Designing a nanobody against a RelE/ParE family toxin

The surface this nanobody covers is mostly helical, with small polar side chains, a few hydrophobic ones and a rim of charged residues. It belongs to a RelE/ParE family toxin from a type II toxin-antitoxin system in Bacteroidia. Every structure and binding effect described here is a computed prediction, and none has been measured.

The target: MSGFVLKEIEEIKGSKYDFYKLEIDGNCAFDEFENKICSNKQHLSEFTTLLSYAQHYANGERIPDKKLKPIYLKIKDVSTFEFRSKHLRIYFFCTSSNPDRIIALCGYKNRQKSDISSLTSIVKRYLID

The starting nanobody: QVQLQESGGGLVQAGESLRLSCAASGGASSVDFMGWFRQAPGKEREFVASIIWDFDFSYAMDFVKGRFTISRDNSKNTLYLQMNSLKPEDTAVYYCAAIGYEEDESGGTGQFYWGQGTQVTVSS

Modelled complex:
């Protein structure tokens, strides 16, 4: 059943929160997106800026509302958020029982409806596990 | 117009260290991303490591993790790459790069500015 593994993100070490990337059955959406962005270079600056927002968030520092927004899924006891740039989104969640922030998905703004559907499925599966 | 000048390259033996410098000058309105890329003969230029200047946030690719350290000196507008435990596969021209925002972009893909490159050669 469970192929869910939480892995550390070496670049994001915080005094208040820990961020993890989610691996499902050996596949990590964060790593796949990271590889794509770093190979293409087109949005590399945006991606690394989003990671810097995650670092500041992890230290308990405020992120401007236009750069960090909640996503309201219909899932009890889950808080879901997105870090935002002009073209990119990093989606993460936490549960009432675990304060750690879990990056479940990364994507482009223009695929957000599809990505939110995928995110909802991932979170539901995670909660059953 | 941001201008970047690399220095510190050279010929070294495997296992040795080098420190690359990149001095920034000129007047882009805001430089946020600075980083290092490298290009080996016959290969595409590949990303190595970067810093987000205003956040003092560094990021490095796995193939250099633990061996290369990126840092900055804000008073000199200078970016550094400390390269330890060098291997022959690290042989390349190393380029400093910077991305500046235009005034009405936030978190976007600004304009890339490139240095002329500095050669690093690691012999076995």
């Amino acid at each position: 059943m469970s192929g869910f593994v939480l892995k550390e993100i070496e670049e994001i070490k915080g005094s208040k929160y820990d961020f993890y990337k989610l691996e499902i059955d050996g596949n990590c959406a964060f790593d796949e997106f990271e590889n794509k962005i770093c190979s293409n270079k087109q949005h590399l600056s945006e991606f690394t800026t989003l990671l810097s927002y995650a670092q500041h968030y992890a230290n308990g520092e405020r992120i401007p509302d236009k750069k960090l927004k909640p996503i309201y899924l219909k899932i009890k006891d889950v808080s879901t958020f997105e870090f935002r740039s002009k073209h990119l989104r990093i989606y993460f969640f936490c549960t009432s029982s675990n304060p750690d922030r879990i990056i479940a998905l990364c994507g482009y703004k223009n695929r957000q409806k599809s990505d939110i559907s995928s995110l909802t499925s991932i979170v539901k599966r995670y909660l059953i596990d | 117009q941001v201008q970047l000048q690399e220095s510190g390259g050279g010929l070294v033996q495997a296992g040795e260290s080098l420190r690359l410098s990149c001095a920034a000058s000129g007047g882009a309105s805001s430089v946020d991303f600075m980083g290092w890329f490298r290009q080996a003969p016959g290969k595409e230029r590949e990303f190595v490591a970067s810093i987000i200047w205003d956040f003092d946030f560094s990021y490095a690719m796995d193939f250099v993790k633990g061996r290369f350290t990126i840092s900055r000196d804000n008073s000199k507008n200078t970016l550094y790459l400390q390269m330890n435990s060098l291997k022959p596969e690290d042989t390349a021209v190393y380029y400093c790069a910077a991305i500046g925002y235009e005034e009405d972009e936030s978190g976007g893909t600004g304009q890339f500015y490139w240095g002329q490159g500095t050669q690093v050669t690691v012999s076995s």

Residues are numbered sequentially along each chain, without an antibody numbering scheme. At the start, the binder's CDR2 lies along the target helix running from L44 to H56, while CDR1, CDR3 and the framework meet that helix near its beginning. Each step makes one or more replacements in the template, meaning the best design so far, and is judged against it.

Step 1. Introducing G110->E is predicted to raise binding to the target. The CDR3 glycine makes no steady contact, whereas the glutamate rests against the target's H43 and hydrogen bonds to its backbone and to S45. These bonds probably outweigh both the nearby negative charge of target E46 and the loss of a salt bridge between binder K65 and target E10. The replacement joins the template.

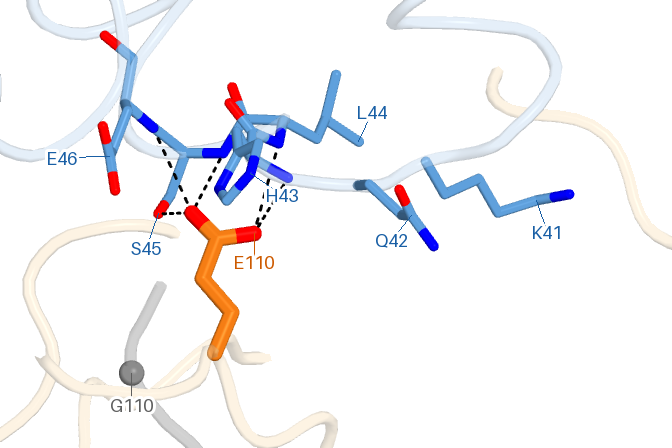
G110->E beside target H43, S45 and E46, with the old side chain in gray, the new one in orange and target residues in blue. Dashes in these pictures mark polar contacts in a single prediction; some don't hold up in repeat predictions, and the text doesn't count them.

Step 2. With F33->Y in place, the binder is expected to underperform the template by a wide margin. This CDR1 phenylalanine sits against the target's L44, S45 and T48, and the tyrosine variant has no reliable bound structure. The only difference is a hydroxyl, so the site may lack either the room or a hydrogen bonding partner for it. F33 stays.

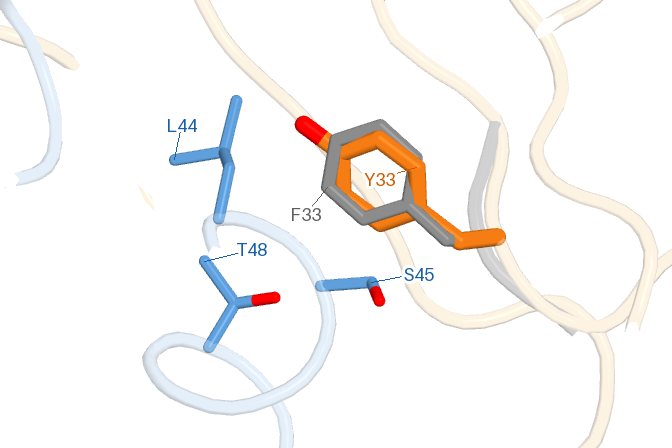
F33->Y near target L44, S45 and T48, with the variant overlaid on the earlier pose.

Step 3. With Y59->N/F112->I, predicted affinity falls sharply. Y59 in CDR2 spans the target's E11, E34, C38, T48 and L51 and hydrogen bonds to E34, while F112 in CDR3 only grazes target K41. The variant cannot be placed with confidence. A small, polar asparagine is unlikely to cover what the tyrosine does, though either replacement could be responsible. Both are dropped.

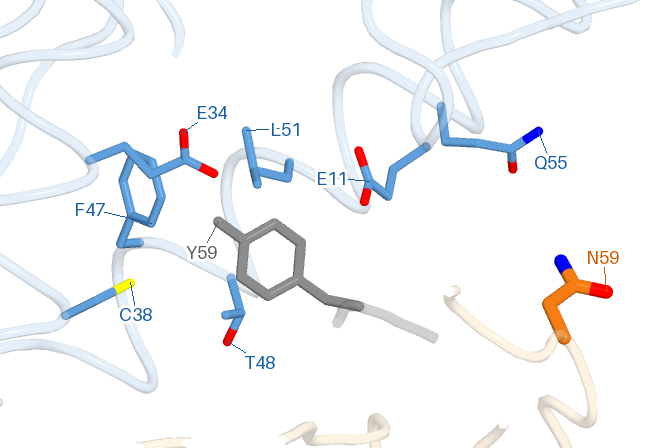
Y59->N among target E11, E34, C38, T48 and L51, with the variant overlaid on the earlier pose.

Step 4. Introducing F55->Q/G108->T lowers modelled binding greatly. The ring of F55 in CDR2 lies on the target's S52, Y53 and H56, and G108 in CDR3 just brushes target H87. No dependable pose emerges. Glutamine may be a poor substitute for a flat ring beside aromatic neighbors, but threonine could also restrict the loop. The template is unchanged.

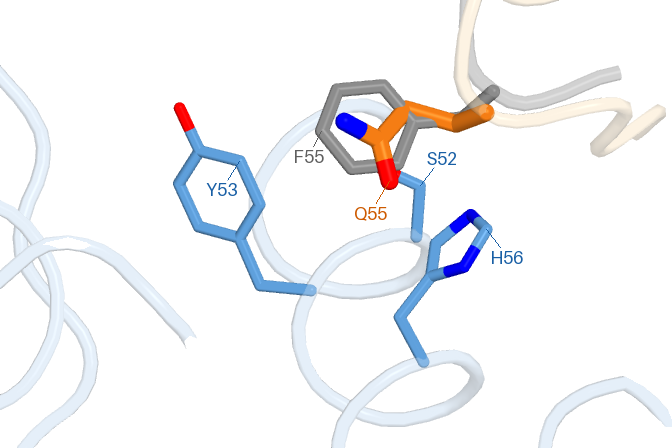
F55->Q beside target S52, Y53 and H56.

Step 5. With Y101->S in place, the binder outperforms the template in the prediction. The CDR3 tyrosine has only a glancing contact with target E46, and the serine has no steady partner, so the contacts do not explain the gain. Perhaps the loop settles more easily without the bulky ring. S101 is carried forward.

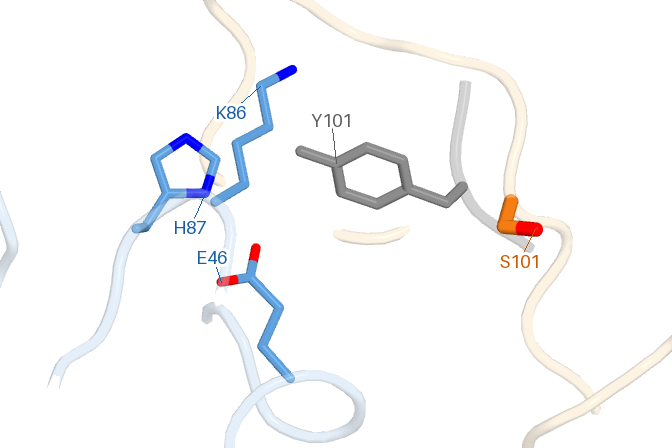
Y101->S near target E46, K86 and H87.

Step 6. With S50->T/G107->L, affinity for the target will probably decrease. Threonine at binder position 50 presses on target T48, which serine only skims, and leucine in CDR3 gives up the glycine's faint contact with target H87. Meanwhile binder I52 loses target T49, and binder Y59 no longer packs against target E34 and C38. The added methyl may nudge CDR2 out of place, although the leucine's share is unknown. Neither is kept.

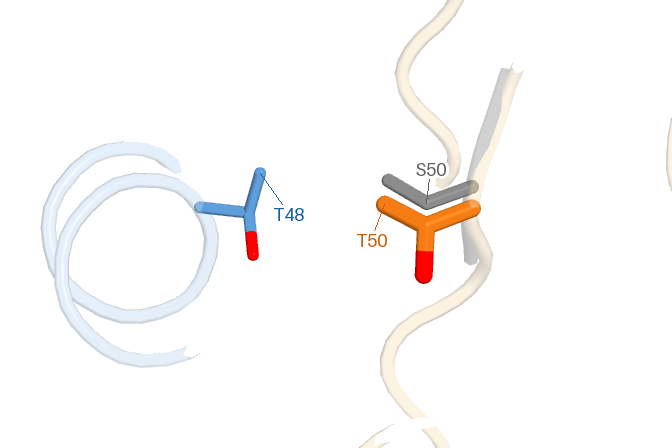
S50->T beside target T48.

Step 7. Introducing I52->L/S101->D is expected to lower binding. Leucine in CDR2 keeps the isoleucine's contacts with target T48 and T49, and position 101 still has no steady partner. The losses lie elsewhere: binder F37 leaves target L44, and binder F55 leaves target H56. A change of shape at 52 or of charge at 101 could be the cause, and the template keeps neither.

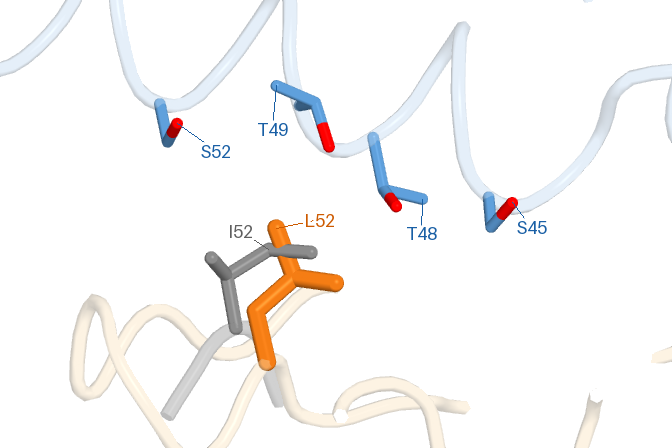
I52->L beside target S45, T48, T49 and S52.

Step 8. With S58->V/Y59->V in place, the binder is predicted to fall far below the template. S58 in CDR2 has just a passing contact with target E11, while Y59 reaches from the target's T48 and L51 across to E34 and C38. The variant finds no convincing pose. Valine is hydrophobic but probably too short to span that gap, though the change at 58 may also contribute. Both are discarded.

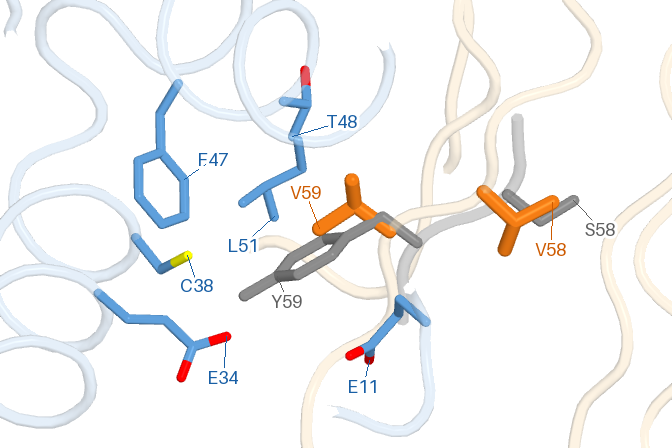
S58->V/Y59->V near target E11, E34, C38, T48 and L51, with the variant overlaid on the earlier pose.

Step 9. With F57->Y, computed affinity decreases steeply. This CDR2 phenylalanine nestles against the target's E11, L51, S52 and Q55. The tyrosine variant yields no trustworthy complex, so there are no new contacts to show why an added hydroxyl fares so poorly in this template. F57 is retained.

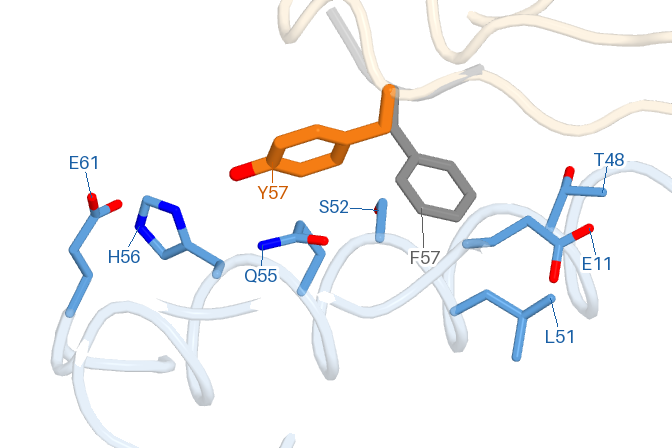
F57->Y among target E11, L51, S52 and Q55, with the variant overlaid on the earlier pose.

Step 10. Introducing E105->L/G108->E raises predicted binding. At CDR3 position 105, a light touch on target K86 spreads to include S45, E46 and H87. At 108, slight contact with target Q42 and H43 gives way to a backbone hydrogen bond with H43. That bond may steady the loop, and leucine may suit the neighborhood of target E46 better than an acid does. Their effects cannot be separated, and both enter the template.

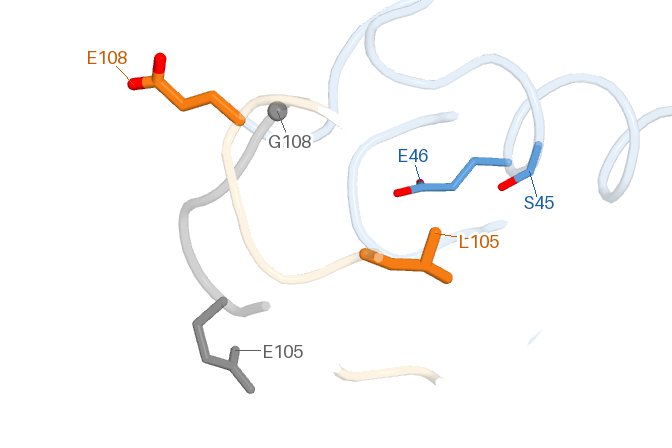
E105->L/G108->E near target S45 and E46, with the old binder overlaid on the new pose.

Step 11. With T109->S in place, the binder roughly matches the template in the model. The CDR3 threonine leans on target Q42, and serine, lacking the methyl, makes no lasting contact. That contact therefore seems to be worth little. With nothing gained, T109 stays.

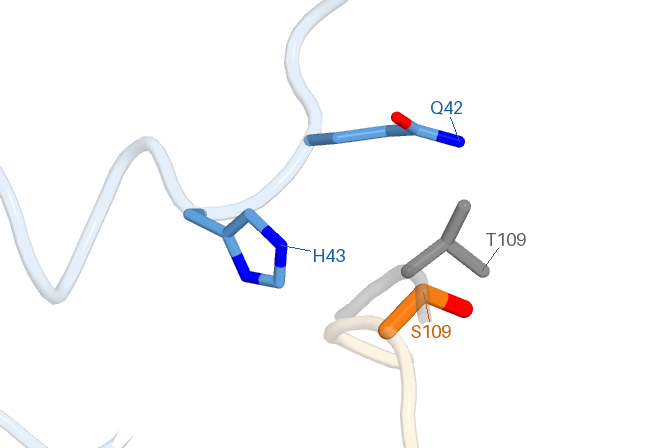
T109->S beside target Q42 and H43.

Step 12. With S50->H/S106->Q, affinity is expected to drop heavily. The binder's serines are barely in contact, S50 with target T48 and S106 in CDR3 with target K86 and H87. The variant's position on the target is uncertain. Together with step 6, this suggests little spare room at 50, although both steps also alter CDR3. The serines remain.

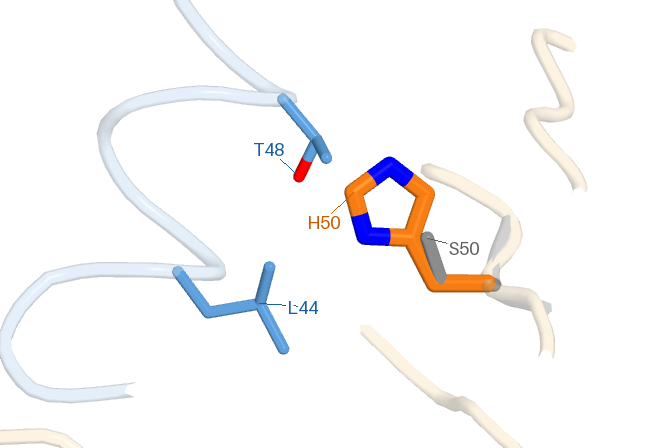
S50->H near target L44 and T48, with the variant overlaid on the earlier pose.

Step 13. Introducing F57->L/T109->N is predicted to lower binding severely. The binder gives up the ring that lies against target E11, L51, S52 and Q55, along with the threonine beside target Q42, and no credible pose results. Since step 11 loses the Q42 contact harmlessly, the missing ring is the likelier cause, though asparagine could bring its own problem. Neither is adopted.

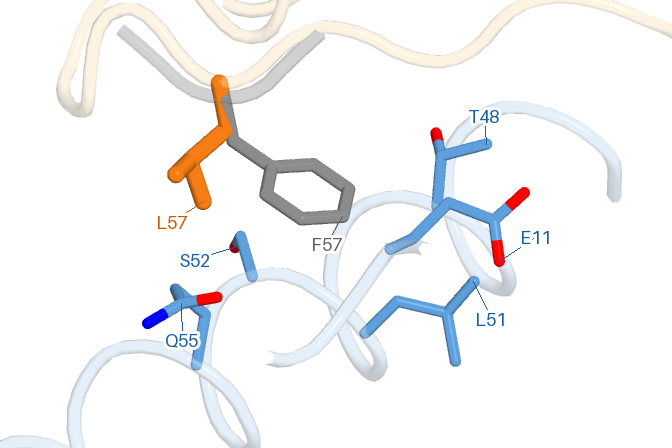
F57->L among target E11, L51, S52 and Q55, with the variant overlaid on the earlier pose.

Step 14. With F55->L/Y59->L in place, the modelled binder badly underperforms the template. L55 keeps target S52 but loses Y53 and H56. L59 keeps only target E11, giving up C38, T48, L51 and the hydrogen bond to E34. The whole pose shifts, and binder I52 parts from target S52. Hydrophobicity alone seems insufficient for this pair of positions, and both rings stay.

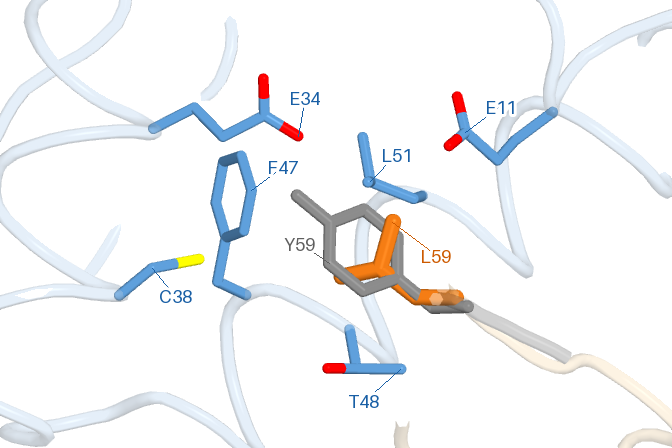
Y59->L among target E11, E34, C38, T48 and L51.

Step 15. With F112->W, predicted affinity decreases by a large amount. The CDR3 phenylalanine grazes target K41 and L44, and tryptophan grazes only K41. More tellingly, binder E110 loses its packing on target L44 and S45 and a hydrogen bond to the backbone of E46. The larger ring may displace the loop that positions this glutamate. F112 is kept.

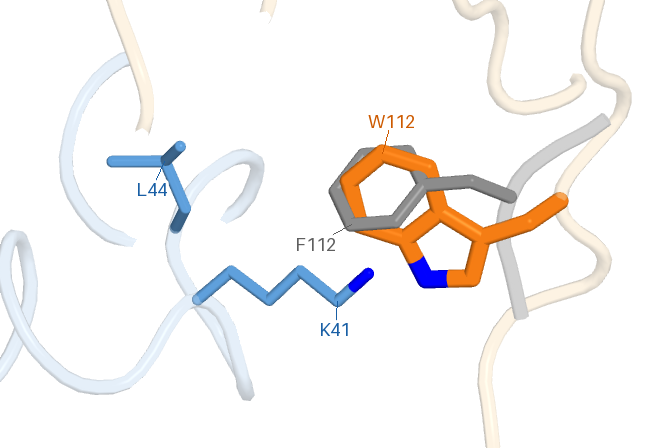
F112->W beside target K41 and L44.

Step 16. Introducing I52->L alone is expected to lower binding greatly. Isoleucine here touches the target's T48, T49 and S52, while leucine misses S52. As in step 7, binder F55 also loses target H56. The two side chains are the same size, so isoleucine's branch close to the backbone probably fits the helix better and helps hold CDR2 in place. I52 stays.

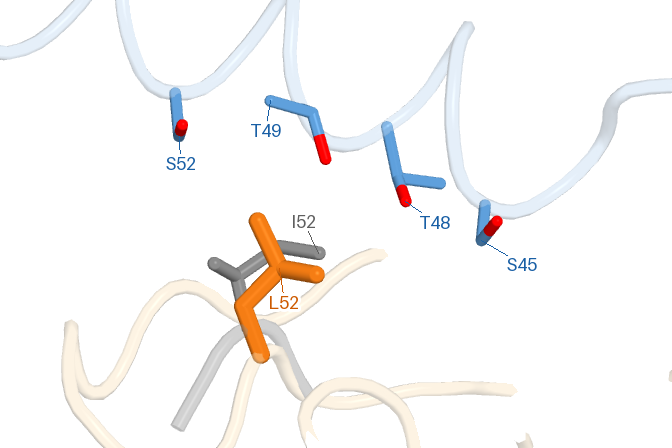
I52->L against target S45, T48, T49 and S52.

Step 17. With F57->Y/I99->T in place, the binder is predicted to outperform the template. Tyrosine keeps the ring's contacts with target E11, L51, S52 and Q55 and adds a hydrogen bond to the E11 backbone. Threonine in CDR3 only brushes target S45, as isoleucine does. Binder E102 gains a hydrogen bond to target Y53, though it now lies near the like-charged target E46, as binder D62 does near target E11. Because F57->Y fares so badly in step 9, its value seems to depend on context, perhaps on T99 or on the CDR3 changes of step 10. Both replacements are carried forward.

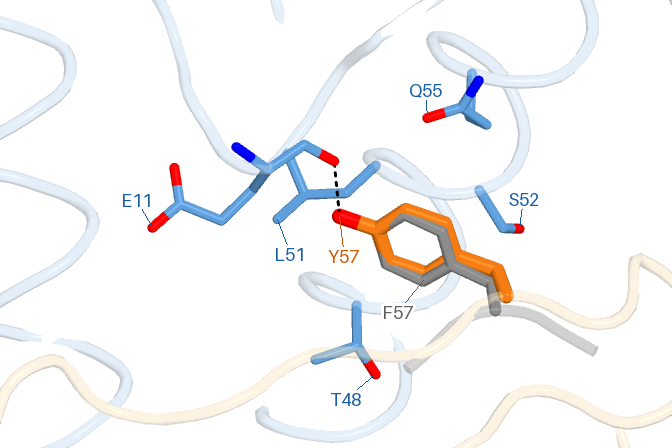
F57->Y against target E11, L51, S52 and Q55.

Step 18. With Y59->F, affinity for the target will probably stay about the same. Phenylalanine loses the hydrogen bond to target E34 but still lies against E11, E34, C38, T48 and L51. Set beside the asparagine, valine and leucine variants, this suggests that the ring matters more than its hydroxyl. The template keeps Y59.

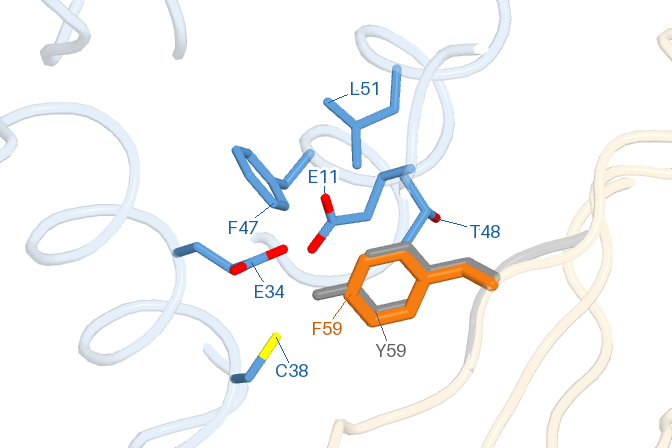
Y59->F among target E11, E34, C38, T48 and L51.

The best design overall comes from step 17. It carries F57->Y/I99->T/Y101->S/E105->L/G108->E/G110->E, has a confidently modelled interface, and is predicted to bind far better than the starting nanobody.

The final nanobody: QVQLQESGGGLVQAGESLRLSCAASGGASSVDFMGWFRQAPGKEREFVASIIWDFDYSYAMDFVKGRFTISRDNSKNTLYLQMNSLKPEDTAVYYCAATGSEEDLSGETEQFYWGQGTQVTVSS

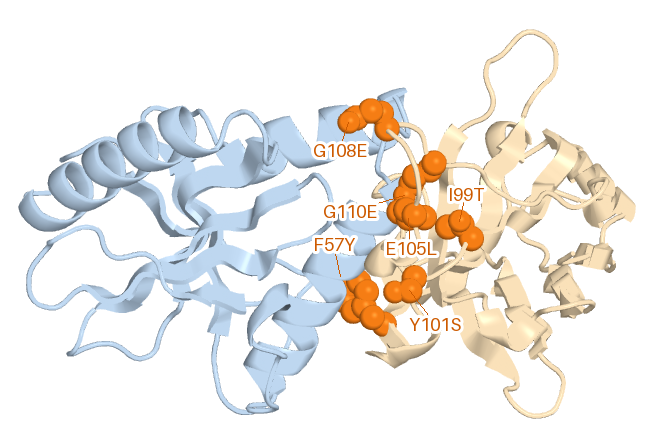
The whole final complex, with the target in pale blue, the binder in pale orange and side chains that differ from the start as orange spheres.

The predictions favor a binder that lays flat rings along this target's L44 to H56 helix. That means phenylalanine at binder position 33 over target L44, and aromatic side chains at 55, 57 and 59, although the evidence at 55 comes only from paired replacements. Position 59 accepts tyrosine or phenylalanine, while tyrosine at 57 is favored only in the final context. Beside these rings, the models prefer isoleucine at 52 and, less certainly, a small serine at 50.

Around that core, the favored contacts are largely polar. Binder E110 hydrogen bonds to the backbone of target L44, S45 and E46, where the start of a helix typically offers free amide groups to an acidic side chain. Binder E102 bonds to target Y53 and the K86 backbone, and L105 rests on target E46. Salt bridges join binder E103 to target K66 and K67, and binder K65 to target E10 and E11, though no step tests them directly.

The predictions argue against trading the CDR2 rings for smaller side chains, and against tyrosine at binder position 33, leucine at 52 and tryptophan at 112. They also caution against adding bulk where contact is slight: at 101, the smaller serine is preferred to tyrosine.